The starting design was a 78-residue minibinder that laid its third and fourth helices against a largely helical patch of a HEAT repeat domain-containing protein from Streptomyces.

Target sequence: MTANSARKAYATPGGVEPLLLLAEVAATHPPVVDQVAERLHATARARIEGDCRFDAMKVLRALWQLTRDGRRVAPALVELVRICPPGGYPPTVVEPLEFLAEVATADPACAAEVAPRVRYLLDTDERPVRHDLWRAVLNDEALLAAVRVVVDAAEGAEA

Starting binder sequence: MKIIELLKELEKEFKEKGKYDPELNKVMEKIRKELEKNGLPKRNVALDIIYDAMKEGKPAETVLKMIKNFRKYMESLR

This is the structural model for those sequences.
Amino acid sequence: MTANSARKAYATPGGVEPLLLLAEVAATHPPVVDQVAERLHATARARIEGDCRFDAMKVLRALWQLTRDGRRVAPALVELVRICPPGGYPPTVVEPLEFLAEVATADPACAAEVAPRVRYLLDTDERPVRHDLWRAVLNDEALLAAVRVVVDAAEGAEA
Amino acid sequence: MKIIELLKELEKEFKEKGKYDPELNKVMEKIRKELEKNGLPKRNVALDIIYDAMKEGKPAETVLKMIKNFRKYMESLR
Repeated sequence: MTANSARKAYATPGGVEPLLLLAEVAATHPPVVDQVAERLHATARARIEGDCRFDAMKVLRALWQLTRDGRRVAPALVELVRICPPGGYPPTVVEPLEFLAEVATADPACAAEVAPRVRYLLDTDERPVRHDLWRAVLNDEALLAAVRVVVDAAEGAEA
Repeated sequence: MKIIELLKELEKEFKEKGKYDPELNKVMEKIRKELEKNGLPKRNVALDIIYDAMKEGKPAETVLKMIKNFRKYMESLR
């Protein structure tokens, strides 16, 4: 069929499962990795814009697994932390924050890009987000360690 | 930092008592005042969460972990 049909299937709010399978295949076929990564990134952006948070998380997880490049995922994860609800039906703010911390730990170069936003969320008057964020940090040593790496990178850059 | 010393004191006193005790409020109030003095009053949200966990009767290990994690975070900010 046509390139428009394939492009439309990846960009629409429908299921993301075919794209996730394509990402798994791409992991064993290096020449297609960049093209598949671009499609994953575009799909994640579209799902965030459409408030399809669960699908956005799945696609970003696949993008991270395929590329291990924090710069490809971190901006979208920051947006998810901002728009996810503080509680209730997952994903809440906790899931994208935990993922962001994992990415920042594994790719320290991206920590400096995300640190100002994480610091803002911890210190802002946006109470539901700040409270949920502090609850997660206080209860999860691995998350705390990742957040500290991100925060320390921001302090070092400003000095 | 004085806040870090006070958080260590809170950790020690809670460990000795094993549960919420109104006498812990003396140390917590000192921490709140020190946060204000250092221009960090919004960090009281973390202390509020710890206080609520104590009052709700969460396991002592959970509360101690929260106190320790707050201290470790404050150590990063120096």

All structures and binding outcomes described here were computed, and none was measured.

On binder helix 3, Val45, Ala46 and Ile49 gathered around target Trp134, while Lys42 and Arg43 formed salt bridges with target Asp125 and Asp123, respectively. On helix 4, Met66, Asn69 and Phe70 met target Leu138, and Tyr73 lay against target Leu122, Trp134, Leu144 and Val147. Throughout, residues numbered above 100 belong to the target and the rest to the binder.

## Variant 1: I49W

The binder with I49W was predicted to be a far weaker hit than the starting design. Ile49 had nestled among target His131, Trp134, Arg135 and Leu138. With tryptophan there, the binder could not be placed reliably, suggesting that the indole was too large for the site.

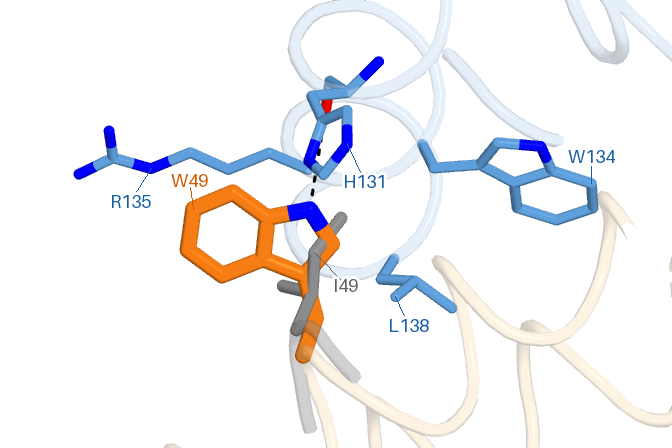
I49W beside target His131, Trp134, Arg135 and Leu138, with the old side chain in gray, the new in orange and target residues in blue. These views use one predicted model apiece and draw its polar contacts as dashes; the text goes by what most predictions agree on, which may be fewer bonds.

## Variant 2: R43T, A46L and F70Y

Following R43T, A46L and F70Y, the complex showed severely impaired predicted binding. The original residues had all touched target Trp134, and no dependable pose emerged without them. Loss of the Asp123 salt bridge or crowding by the larger side chains may have been responsible.

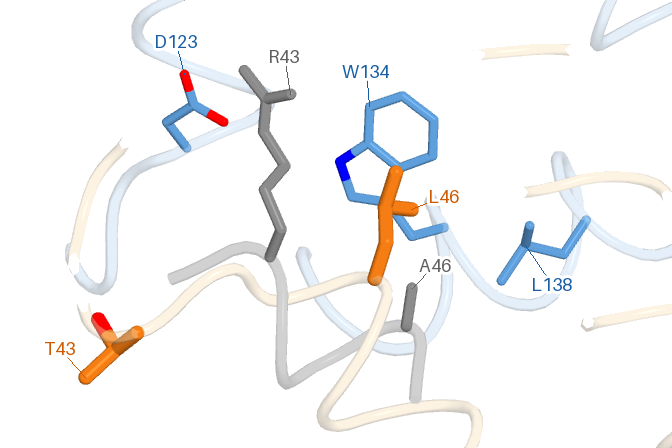
A46L and R43T with target Asp123, Trp134 and Leu138.

## Variant 3: L77M

L77M pushed predicted binding upward. In the loop after helix 4, Leu77 had only grazed target Arg119, Val151 and Glu155. Methionine settled against Arg119, perhaps because its flexible, unbranched chain reached farther, and binder Lys42 gained a hydrogen bond to the Asp123 backbone. This variant became the current lead.

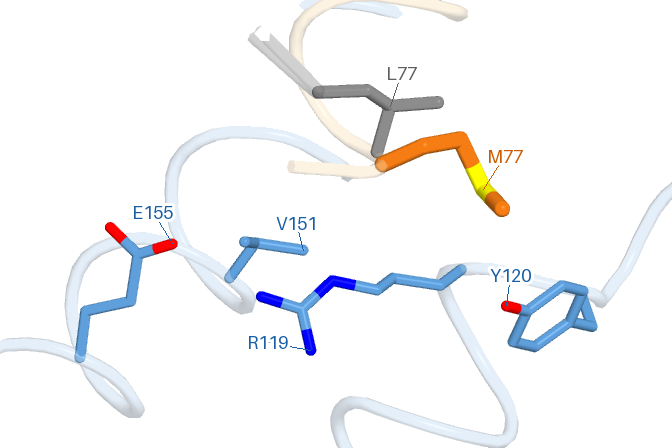
L77M with target Arg119, Tyr120, Val151 and Glu155.

## Variant 4: K42I

The binder carrying K42I was modelled as a weaker hit than the current lead. Isoleucine still touched target Asp123 and Arg130, but the hydrogen bonds to them and the salt bridge to Asp125 disappeared, which probably explained the decline. Binder Tyr73 also parted from Leu144.

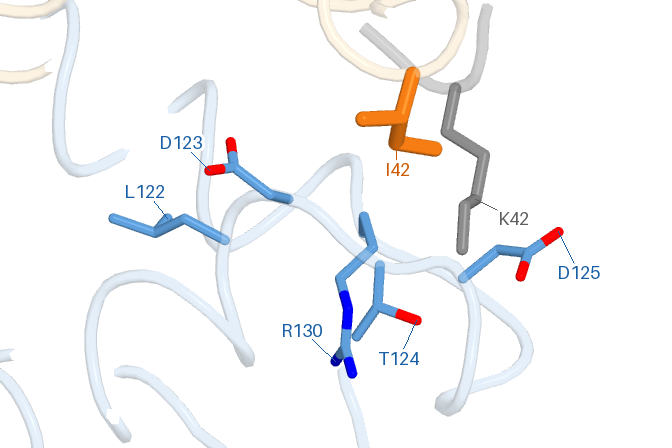
K42I with target Asp123, Asp125 and Arg130.

## Variant 5: V45T, K65T and F70W

After V45T, K65T and F70W, computed binding was greatly impaired. Thr45 added a hydrogen bond to target Arg130, and Trp70 retained the contacts with Trp134 and Leu138, but Thr65 lost the lysine's hydrogen bond to the Asn139 backbone. These modest differences did not explain so large a decline.

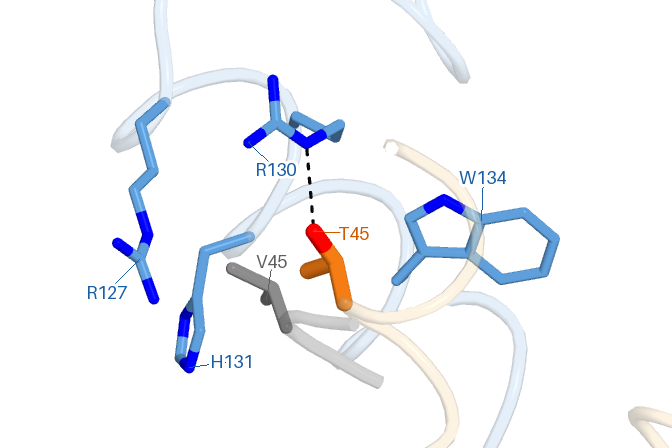
V45T with target Arg130, His131 and Trp134.

## Variant 6: F70L

F70L drove predicted binding sharply downward. Phe70 had spanned target Trp134 and Leu138 from helix 4, whereas leucine reached only Trp134. Binder Lys42 also lost its hydrogen bond to Asp123. Hydrophobicity alone apparently could not replace the shape and reach of the phenyl ring.

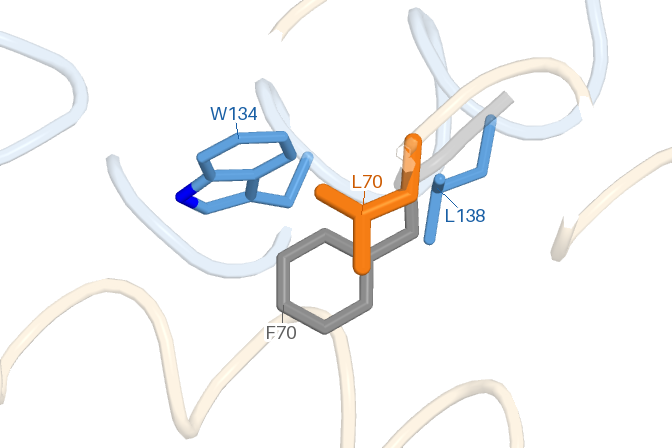
F70L with target Trp134 and Leu138.

## Variant 7: F70R

With F70R, the binder was a far weaker predicted hit than the current lead. The phenyl contacts with target Trp134 and Leu138 gave way to an uncertain binding mode, plausibly because burying a charge on this nonpolar surface was costly.

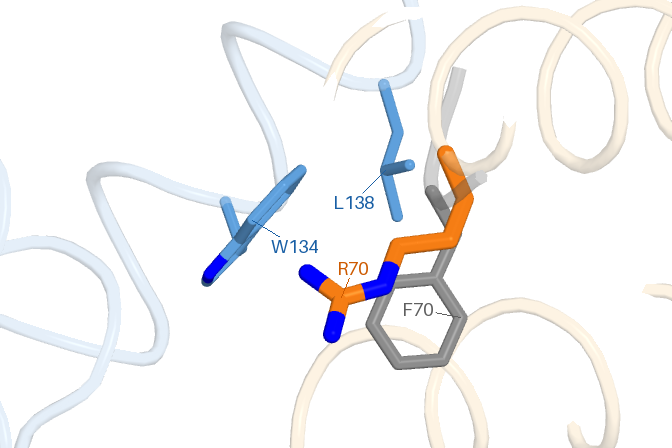
F70R with target Trp134 and Leu138.

## Variant 8: K42G, V45Y and M66V

Following K42G, V45Y and M66V, the modelled complex bound much less well. Gly42 gave up the lysine's salt bridge and hydrogen bonds, and Tyr45 kept target His131 but lost Trp134. Val66 still met Leu138. The visible losses thus lay on helix 3, although no single change could be blamed.

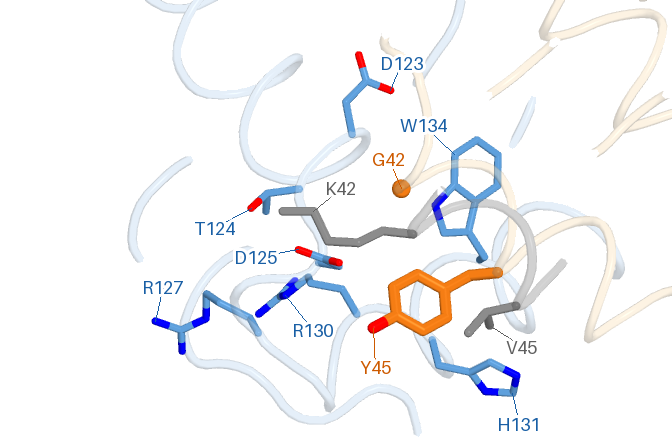
V45Y and K42G with target Asp123, Asp125, Arg130, His131 and Trp134.

## Variant 9: R43P, A46P and D48E

Together, R43P, A46P and D48E lowered predicted binding. Pro43 traded the Asp123 salt bridge and Trp134 contact for a backbone hydrogen bond to target Arg130. Pro46 touched Leu138 as well as Trp134, while residue 48 made no lasting contact in either form. The lost charge pair, or strain from prolines in helix 3, may have outweighed the gains.

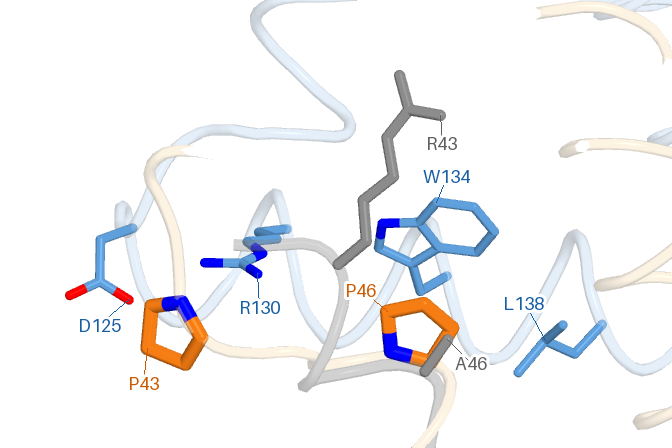
R43P and A46P with target Asp125, Arg130, Trp134 and Leu138, the old binder superimposed on the new pose.

## Variant 10: I49V and Y73H

The binder bearing I49V and Y73H was computed to be a much weaker hit than the current lead. Ile49 and Tyr73 had both contacted target Trp134 and its surroundings, and the variant found no convincing pose. Shrinking both probably removed too much nonpolar surface.

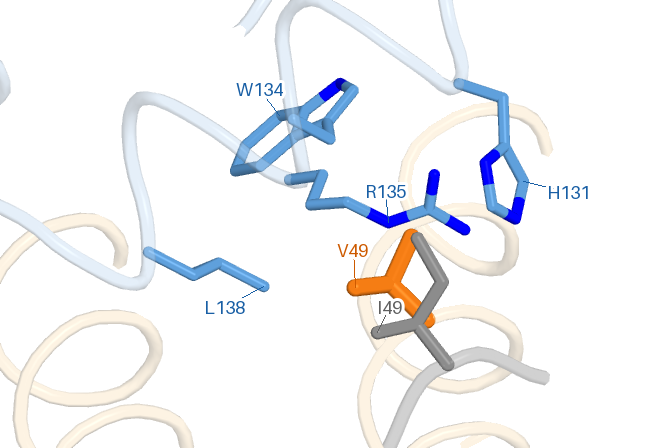
I49V with target His131, Trp134, Arg135 and Leu138.

## Variant 11: I49V, F70H and K72R

After I49V, F70H and K72R, predicted binding deteriorated markedly. Val49 no longer reached target His131 or Trp134, and His70 merely brushed Leu138. Arg72 kept the Leu144 contact but brought its positive charge near target Arg148, and binder Lys42 lost its salt bridge. Looser packing and repulsion may both have contributed.

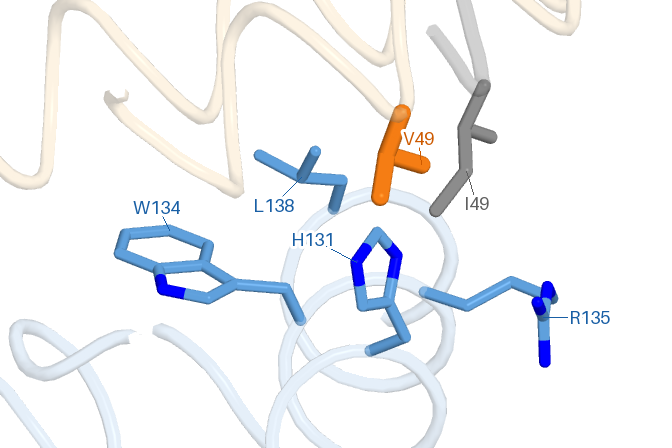
I49V beside target His131, Trp134, Arg135 and Leu138.

## Variant 12: K42I and S76M

K42I and S76M moved computed binding upward. Ile42 again forfeited the lysine's polar contacts, resting against target Asp125. Where Ser76 had scarcely reached the target from helix 4, Met76 lay against Leu144, Val147 and Arg148 and made a backbone hydrogen bond to Arg119. Binder Tyr73 also gained a hydrogen bond to Asp123.

Because K42I alone had been unfavorable in the same background, the gain was attributable to S76M, probably through better coverage of this hydrophobic patch. Both changes were carried forward.

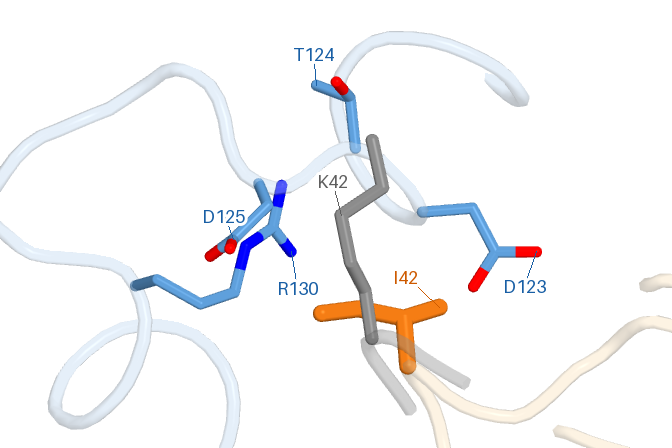
K42I with target Asp123, Thr124, Asp125 and Arg130.

## Variant 13: I42L and I49T

The binder with I42L and I49T was predicted to be a far weaker hit than the current lead. Residue 42 moved from target Asp125 to Asp123 and Thr124. Thr49 lost His131 and Trp134, as valine had, and binder Ala46 and Phe70 parted from Leu138. The repeated pattern suggested that position 49 needed isoleucine's reach, although neither smaller residue was tested alone.

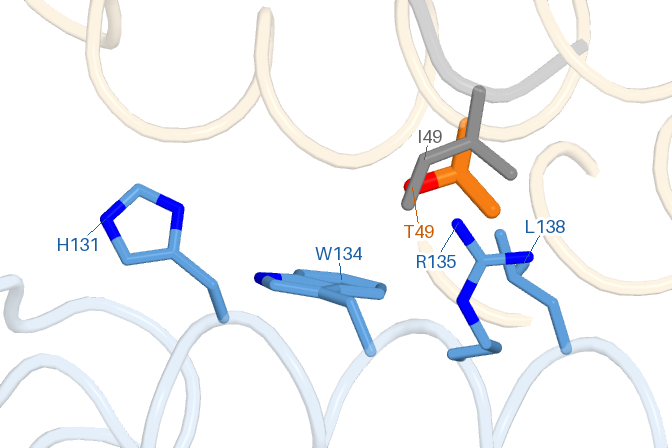
I49T with target His131, Trp134, Arg135 and Leu138.

## Variant 14: M66Y, Y73N and E75T

Following M66Y, Y73N and E75T, the complex showed greatly reduced predicted binding. Tyr66 gained a hydrogen bond to target Asn139, and residue 75 remained peripheral. Asn73 kept Trp134 but lost Val137, Leu144 and the hydrogen bond to Asp123. The pose shifted, with binder Arg43 leaving Asp123 for Asp152 and Glu155, possibly because a large ring at position 73 had helped anchor the binder.

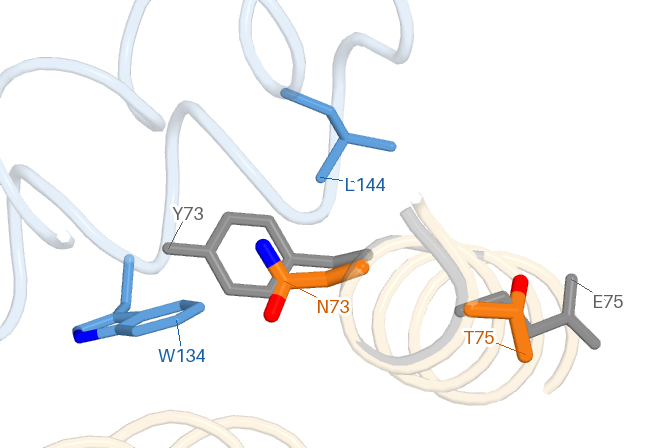
Y73N and E75T with target Trp134 and Leu144, the old binder superimposed on the new pose.

## Variant 15: K65A, M66Q and Y73W

In combination, K65A, M66Q and Y73W raised predicted binding. Ala65 surrendered the hydrogen bond to the target Asn139 backbone, but Gln66 made its own to Asn139 while staying against Leu138. Trp73 preserved the tyrosine's contacts, including the Asp123 hydrogen bond, and extended to Leu122 and Val147. A broad indole bearing a hydrogen-bond donor plausibly suited this site, though its contribution was not isolated. All three changes entered the current lead.

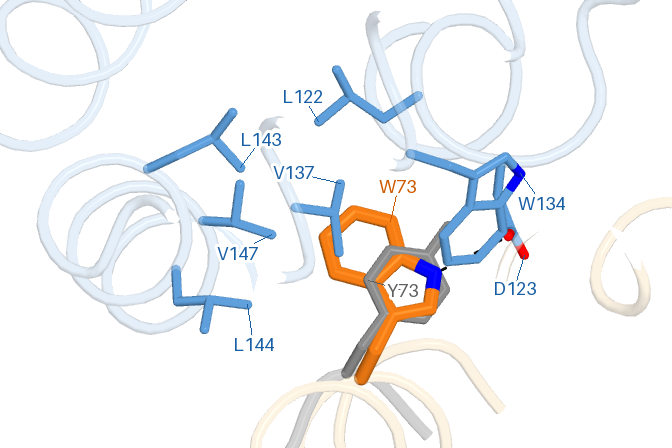
Y73W with target Leu122, Asp123, Trp134, Val137, Leu144 and Val147.

## Variant 16: M77L

With M77L, the binder was modelled as a far weaker hit than the current lead. Met77 had rested on target Arg119 and Asp123, whereas leucine turned to Leu122, and binder Trp73 lost its hydrogen bond and packing with Asp123. Consistent with variant 3, methionine seemed the better fit, perhaps also supporting the neighboring indole.

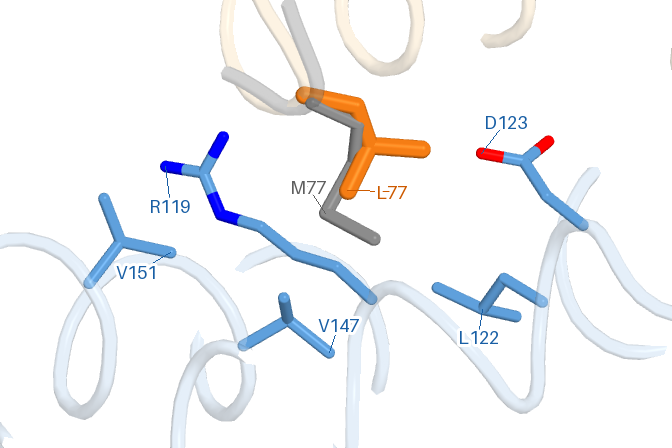
M77L with target Arg119, Leu122 and Asp123.

## The final design and the target's preferences

Variant 15 was the best design overall, carrying K42I, K65A, M66Q, Y73W, S76M and L77M. Its interface was modelled with confidence, and its predicted binding was far better than that of the starting design.

Final binder sequence: MKIIELLKELEKEFKEKGKYDPELNKVMEKIRKELEKNGLPIRNVALDIIYDAMKEGKPAETVLAQIKNFRKWMEMMR

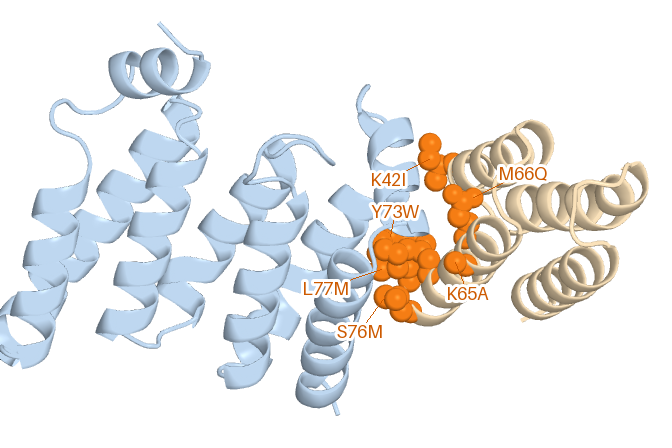
The final complex, with the target in pale blue, the binder in pale orange and side chains differing from the start as orange spheres.

The predictions favored a closely fitted hydrophobic core around target Trp134 and Leu138, built from binder Ile49 and Phe70 and flanked by the small Val45 and Ala46. Beyond it, they favored a large aromatic hydrogen-bond donor at position 73 and methionines at 76 and 77, extending coverage over target Leu144, Val147 and Arg119. The preferred polar rim paired binder Arg43 with Asp123, Gln66 with Asn139, and Asn69 with Glu141 and the Leu138 backbone. Lysine was preferred to isoleucine at position 42 when compared directly, so Ile42 appeared to be a passenger.

The predictions argued against replacing Phe70, enlarging or shrinking Ile49, shrinking residue 73, removing Arg43 or restoring Leu77. The evidence was firmest for I49W, F70L, F70R and M77L, each of which was tested alone.